# Editing a nanobody against a CsbD-like protein

The target is a CsbD-like domain-containing protein from Pirellulaceae, possibly just one domain of it: MNWKQVKRQWPAVQNGIKRTWGKIDEMDLKMIHGERESFIRILAQRYHYTEAVAETKVDQFVACLQPDNESHQLPSWVSQRLQRCWDHVHFTSRR

The binder is a nanobody, which starts as: DVQLQASGGGSVQAGGSLRLSCVASQNLSSLYIIGWYRQVPGSQRERVALINRDNSGVAGSVEGRFTISRDNAKNSIYLQMNNLKPEDSAVYYCRAFNSGDYWGQGTQVTVSS

In silico complex, binder last:
């Protein structure tokens, strides 16, 4: 996804964030509100990442998201692609 | 270094209102995440409300009752607490986060029924 798509599909993106980062709560999601810089800074605060590391993780996560035309549900084949991409993000981020 | 000074605590009856203030020693624009936390003796500090340049959020337990706001000209963050309940009784702390993590002194809020 690009950041315009993230804002447009923010409810679905929030579910992906919560599945990826368990420390991110509803207050954090309101603070982010689909904004890249806010996501980077919130993630850095909650996980004690440097801003450079947080930026990499945010951009990798968003790159893994697949745009959905009008659906609030992902097709099953999209879930498999997201799983492989998220496995890569988790491998690089779980140190 | 960021210095934070919290004030505005006190004793009120249930249903009452209080407004907490936190004055920062730096321009708020240099502070990315600012907020209010509270602590009851024997428990960890919990997040109550956060604010950045564009957005704010409050904990679900205080949604609709508490509002966080900022005044850049006064380098101040406020917590407006309405319809206070006895479970809101705690020491309230303001916190700022940028490249460092800074805490203000606590201000006691006591709500009696």
């Amino acid at each position: 996804m690009n950041w315009k798509q993230v804002k447009r599909q923010w409810p679905a993106v929030q579910n992906g964030i919560k599945r990826t980062w368990g420390k991110i709560d509803e207050m954090d999601l309101k603070m982010i509100h689909g904004e890249r810089e806010s996501f980077i800074r919130i993630l850095a605060q909650r996980y004690h990442y440097t801003e450079a590391v947080a930026e990499t993780k945010v951009d990798q996560f968003v790159a893994c998201l697949q745009p959905d035309n009008e659906s609030h549900q992902l097709p099953s084949w999209v879930s498999q692609r997201l799983q492989r991409c998220w496995d890569h993000v988790h491998f690089t981020s779980r140190r | 270094d960021v210095q934070l000074q919290a004030s505005g605590g006190g004793s009120v009856q249930a249903g009452g209102s209080l407004r907490l203030s936190c004055v920062a020693s730096q321009n708020l624009s240099s502070l990315y995440i600012i907020g209010w936390y509270r602590q009851v003796p024997g428990s960890q500090r919990e997040r109550v409300a956060l604010i950045n340049r564009d957005n704010s959020g409050v904990a679900g337990s205080v949604e609709g009752r508490f509002t966080i706001s900022r005044d850049n000209a006064k380098n101040s963050i406020y917590l407006q607490m309405n319809n206070l309940k006895p479970e809101d009784s705690a020491v309230y702390y303001c916190r700022a986060f940028n490249s460092g993590d800074y805490w203000g002194q606590g201000t006691q809020v006591t709500v009696s029924s």

The site is mostly helical. Target M27, M31 and I42 offer nonpolar surface, surrounded by acidic D25, D28 and E37, basic K30, R41 and R46, and polar H33, S38 and Q45. Numbering is sequential along each chain, with no antibody scheme.

In the starting binder, CDR1 residues Y32 and I33 cover the target's S38 to Q45 stretch. CDR2 residues L50, N52 and N55 gather around target M31, and F97 in CDR3 meets target Q45. The framework adds salt bridges, from R47 to target D25 and D28 and from E63 to target K30.

All structures and binding outcomes here are computed predictions, not measured results. Each mutant carries edits to the binder and is compared with its parent, the best design so far.

## Y32N + A59N

This mutant ranks far lower than the starting design. In the parent, Y32 hydrogen-bonds to target S38 and rests against S38 and R41, while A59 only grazes target M27. The mutant cannot be placed reliably on the target, so its contacts are unknown and neither edit can be singled out.

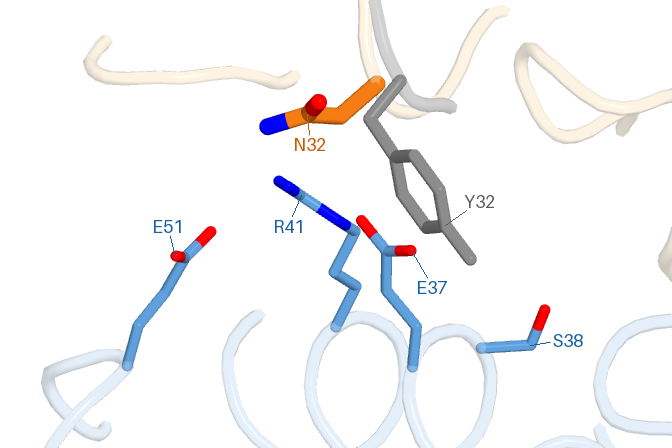
Y32N laid onto the parent's pose, with the old side chain gray, the new one orange and target E37, S38, R41 and E51 blue. Dashes in these pictures mark polar contacts in a single prediction; the text goes by what most predictions agree on, which may be fewer bonds.

## N55F + S56D

The predicted effect is negative. The parent's N55 lies against target M31 and H33, and S56 brushes target K30 and M31. The edits put a bulky ring and a negative charge side by side in CDR2, but there is no dependable model of the complex to show which matters.

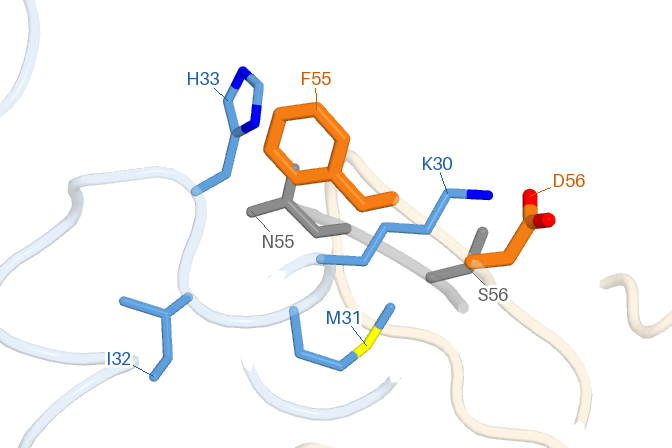
N55F + S56D beside target K30, M31, I32 and H33.

## G57A

The calculation favors this edit. Glycine hardly reaches target M27, K30 and M31, whereas alanine nestles against them, so the added methyl group probably fills a small nonpolar gap. Elsewhere, binder N52 gains a hydrogen bond to target S38, while binder Y32 loses one to that residue, along with its packing against target S38 and R41. G57A is carried forward in the new parent.

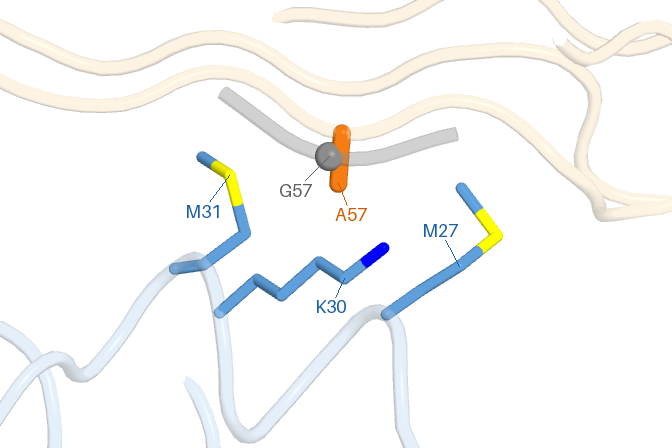
G57A with target M27, K30 and M31.

## L31D + R95P

This pair is predicted to bind much worse. In the parent, L31 leans on target R41 and R95 on target Q45; the mutant has no trustworthy placement. Aspartate might seem a natural partner for arginine, but it arrives with a proline that could distort the base of CDR3, so its own effect is unknown.

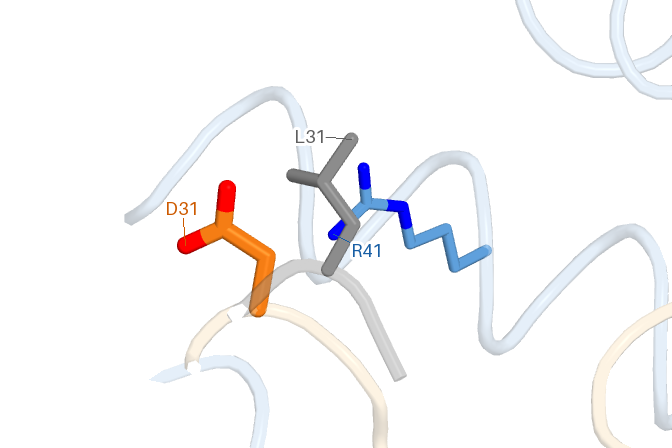
L31D next to target R41.

## N52Q + V58I

The mutant ranks lower. Binder N52 touches target M31 and hydrogen-bonds to its backbone and to target S38. Glutamine only skims target M31, S38 and R41, and binder N55 loses contact with target H33. Position 58 stays at the fringe of target M27. The likely cost is giving up the asparagine's contacts without gaining others.

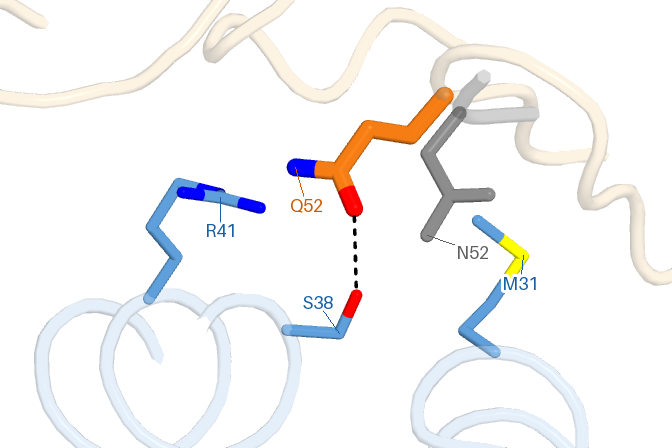
N52Q among target M31, S38 and R41.

## L50W + N98V

These edits are strongly disfavored by the calculation. The parent's L50 sits on target M27 and M31, and N98 hydrogen-bonds to target R41. Tryptophan may be too large for the space by the methionines, and valine's side chain cannot hydrogen-bond, though the modelled complex is too uncertain to confirm either explanation.

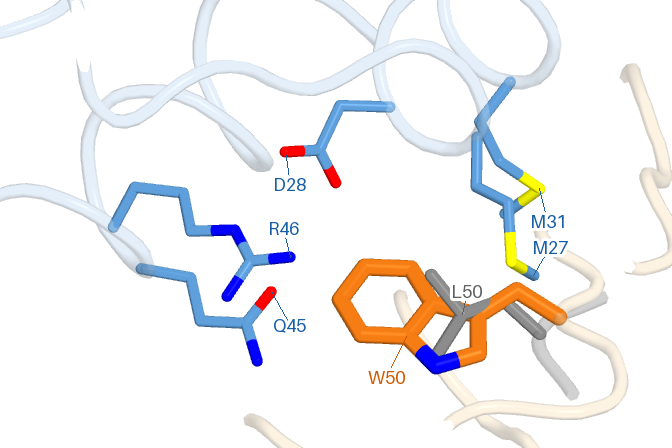
L50W with target M27, D28, M31, Q45 and R46.

## I33A

This edit is expected to reduce affinity. Isoleucine fits against target R41 and I42, while alanine keeps no stable contact. Binder R95 also loses target Q45, and binder N98 loses its hydrogen bond to target R41. Binder Y32 picks up target R41 and E51, but that does not compensate. Position 33 appears to need enough nonpolar bulk to reach the helix.

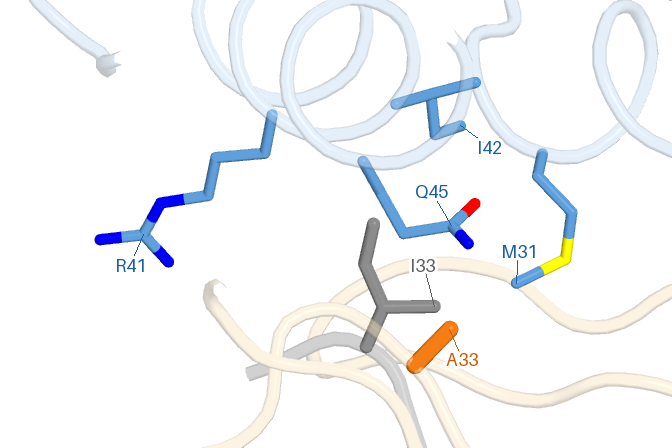
I33A facing target M31, R41, I42 and Q45.

## I33R + L50F

The predicted effect is large and negative. Both parent residues make nonpolar contacts, I33 with target R41 and I42, and L50 with target M27 and M31. No reliable arrangement emerges for the mutant. A positive charge near target R41 and a rigid ring against the methionines are both plausible liabilities.

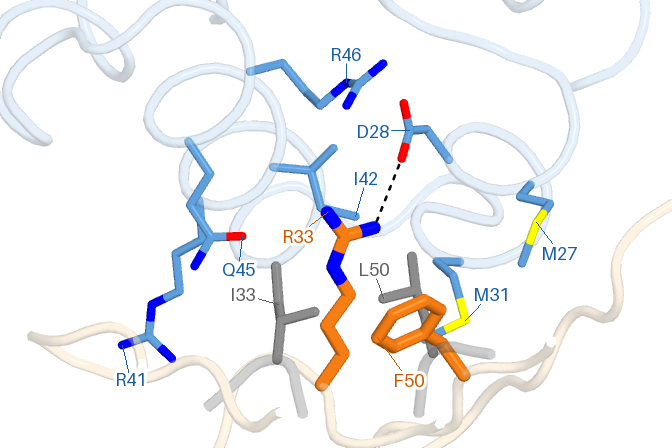
I33R + L50F with nearby target residues, including M27, M31, R41 and I42.

## I33L + N98R

This mutant ranks about the same, and the parent stays. Leucine contacts target Q45 in place of R41 and I42. Arginine at 98 gives up the hydrogen bond to target R41 and finds no lasting partner, while binder Y32 settles against that target arginine. The gains and losses may simply cancel.

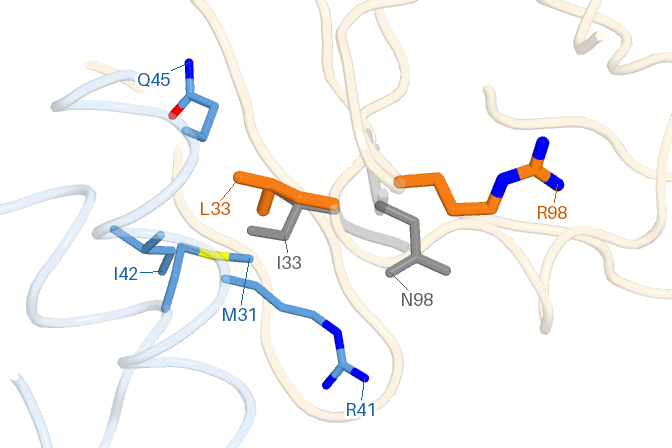
I33L + N98R near target M31, R41, I42 and Q45.

## N55G + F97V

Predicted binding is much worse. Both edits trim side chains that touch the target in the parent: N55 at target M31 and H33, and F97 at target Q45. Lost contact surface is a reasonable guess at the cause, although the mutant's position on the target is unresolved.

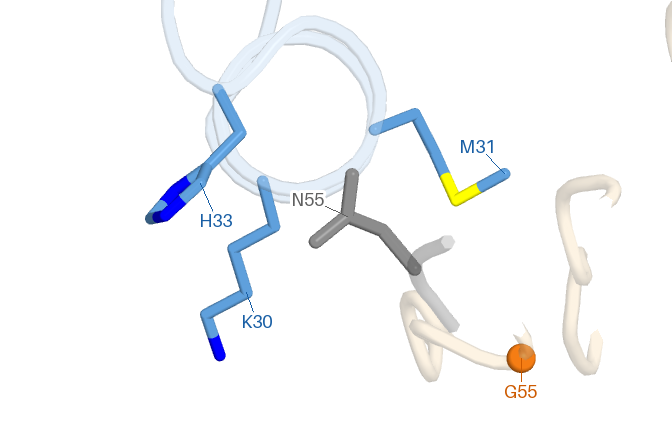
N55G laid onto the parent's pose, with target K30, M31 and H33.

## A57L + R95H

The pair ranks far lower. The parent's A57 tucks against target M27, K30 and M31, and R95 meets target Q45. A gap that suits a methyl group may not hold leucine, but with no credible model of the mutant complex, the histidine could equally be responsible.

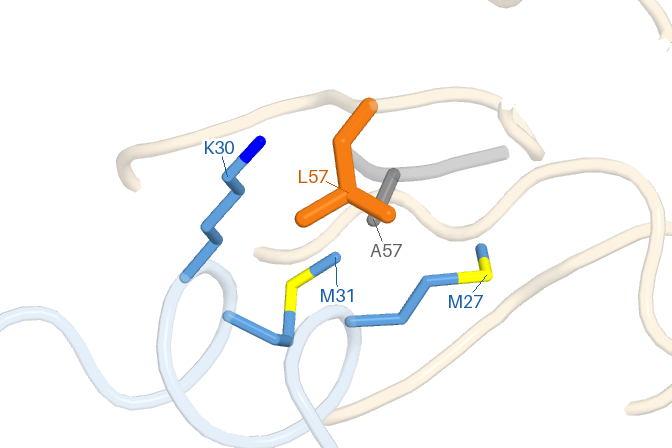
A57L beside target M27, K30 and M31.

## I33Y + R95P

The calculation strongly disfavors this mutant. It replaces I33, which lies on target R41 and I42, and R95, which lies on target Q45, and the new contacts cannot be assigned. Both mutants containing R95P so far fare badly, which casts suspicion on proline without clearing the bulky tyrosine.

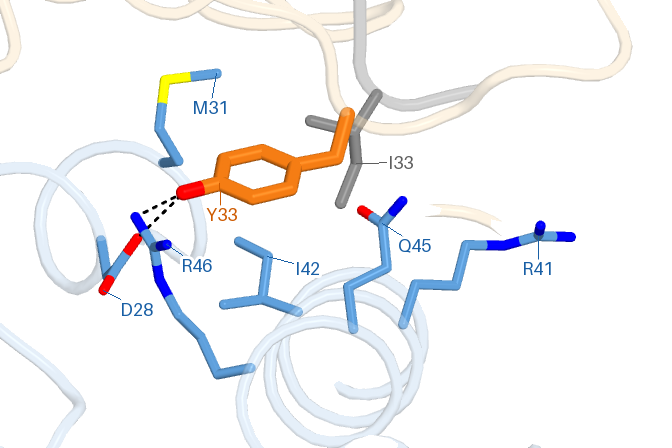
I33Y with surrounding target residues, including R41, I42 and Q45.

## N52A + F97D

These edits are expected to reduce affinity sharply. Alanine at 52 loses the hydrogen bonds to target M31 and S38, and aspartate at 97 trades packing against target Q45 for a salt bridge with target R46. Binder N55 and V58 gain hydrogen bonds to target S38 and K30, but binder contacts from N55, R95 and N98 to target H33, Q45 and R41 disappear. The new polar pairings apparently cannot repay such widespread losses.

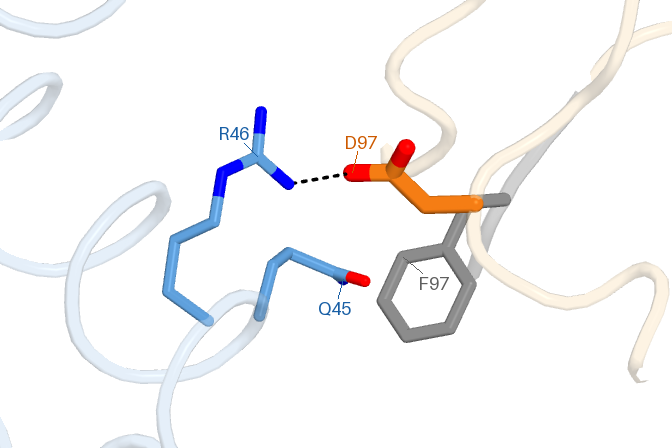
F97D with target Q45 and R46, the parent laid onto the mutant's pose.

## L50F + N98Y

This mutant is predicted to bind far worse. In the parent, L50 covers target M27 and M31 and N98 hydrogen-bonds to target R41; where the new rings would sit is uncertain. Every mutant so far with an aromatic residue at 50 drops steeply, which suggests crowding, though each carries a second edit.

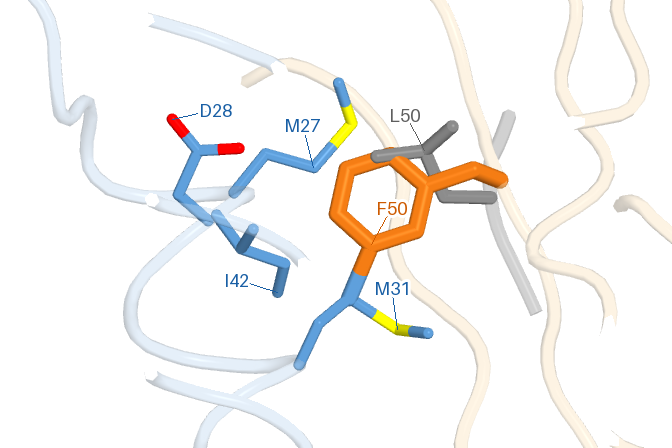
L50F near target M27, D28, M31 and I42.

## N55D + F97Q

The predicted effect is strongly negative. Aspartate at 55 keeps target M31 but loses H33, while glutamine at 97 stays against target Q45 and adds a hydrogen bond to it. Binder N52 and N98 lose their hydrogen bonds to target S38 and R41, and binder Y32 gains contact with the latter. These modest shifts do not fully explain so large a drop.

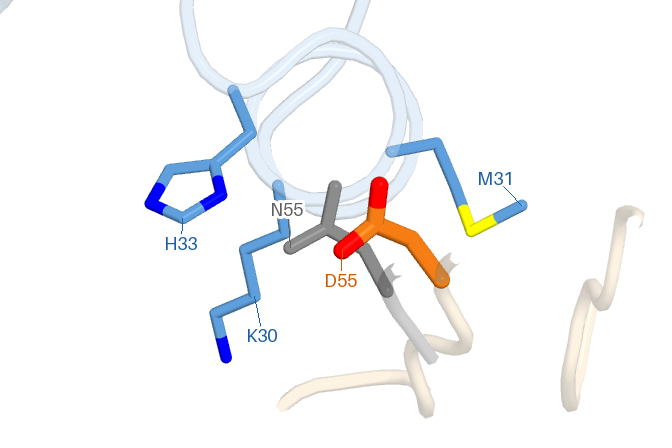
N55D alongside target K30, M31 and H33.

## S56D + A59P

The mutant ranks much lower. The parent's S56 and A59 make only glancing contact with target M31 and M27, respectively, and the mutant cannot be positioned with confidence, so contacts explain little. Proline may strain the CDR2 backbone, or the aspartate may be poorly tolerated.

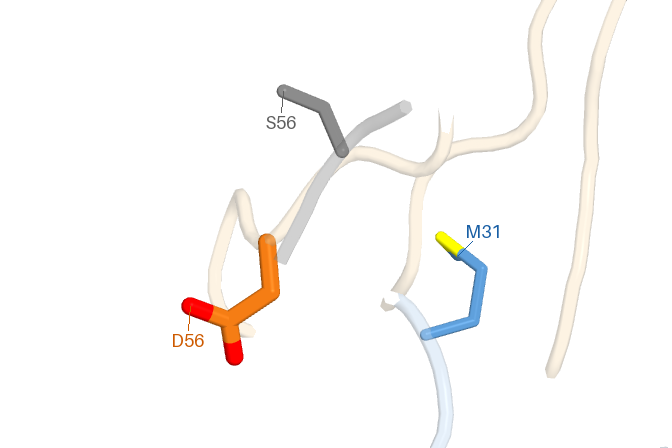
S56D laid onto the parent's pose, next to target M31.

## L31S + N98Y

This pair is predicted to bind better. Serine at 31 gives up leucine's packing against target R41, but binder Y98 now lies against that arginine and hydrogen-bonds to it through its own backbone. Binder I33 also gains target Q45, and binder F97 gains target A44. Aromatic rings pair well with arginine, which may explain the gain, although neither edit is tested alone. Both join G57A in the parent.

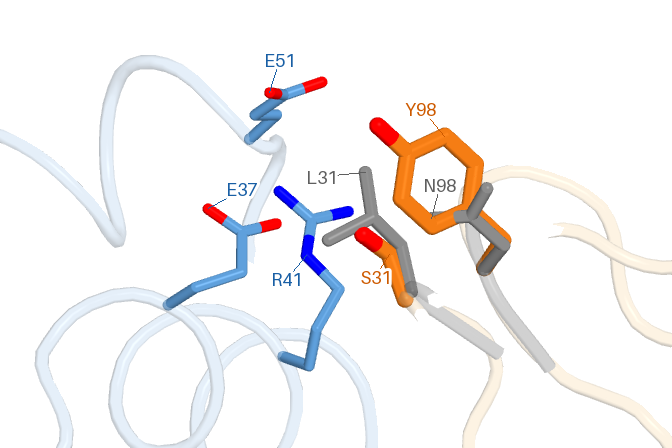
L31S + N98Y with target E37, R41 and E51.

## I33L + N52F

The predicted effect is positive. Leucine keeps isoleucine's contacts with target R41, I42 and Q45. Phenylalanine gives up the hydrogen bonds to target M31 and S38 and spreads across target E37, S38 and R41. The backbone of binder S31 gains a hydrogen bond to target R41, and binder R53 reaches target E37. In exchange, binder N55 loses its packing against target M31 and H33, and binder A57 loses target M27.

The ring's broad contact plausibly repays the lost bonds in a way glutamine and alanine do not, though I33L may share the credit. Both edits are kept.

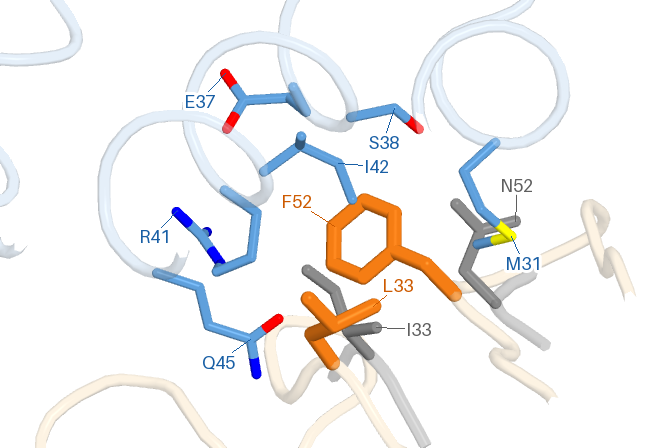
I33L + N52F with target M31, E37, S38, R41, I42 and Q45.

## The final design

The best design carries L31S + I33L + N52F + G57A + N98Y. It ranks far higher than the start, and its interface is predicted with confidence.

Its sequence is: DVQLQASGGGSVQAGGSLRLSCVASQNLSSSYLIGWYRQVPGSQRERVALIFRDNSAVAGSVEGRFTISRDNAKNSIYLQMNNLKPEDSAVYYCRAFYSGDYWGQGTQVTVSS

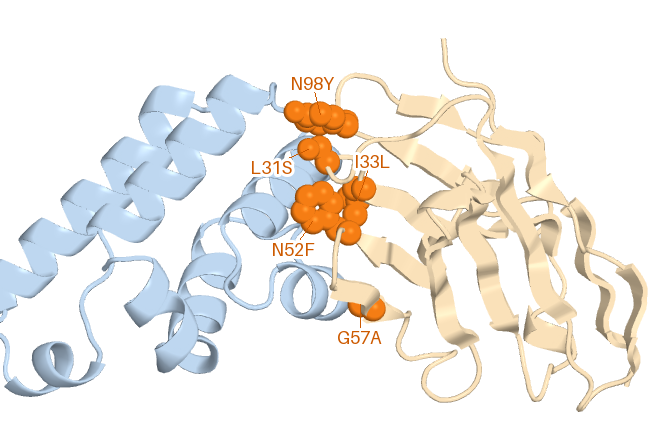
The whole final complex, with the target pale blue, the binder pale orange and side chains that differ from the start as orange spheres.

## What this target wants from a binder

The predictions favor surrounding target R41 with uncharged side chains. Binder L33, F52, F97 and Y98 all lie against it, and the backbone of S31 adds a hydrogen bond. Position 33 does best with isoleucine or leucine, which also reach target I42 and Q45, while the top-ranked design has aromatic rings at 52, 97 and 98.

Around target M27 and M31, the calculation prefers modest aliphatic side chains: leucine at binder position 50 and alanine at 57, the only gain traced to a single edit. It also favors keeping binder N55, which ends up hydrogen-bonded to the backbone of target M31, and binder R95, which rests on target Q45. The framework salt bridges from R47 and E63 persist, though no mutant tests them.

The clearest thing to avoid is shrinking binder position 33 to alanine. Paired edits also argue, less directly, against aromatics at 50, leucine at 57, arginine or tyrosine at 33, proline at 59 or 95, aspartate at 31, 55 or 56, and replacing F97. In these predictions, a new salt bridge or hydrogen bond is no guarantee of progress, and each improvement comes with new, well-fitted packing.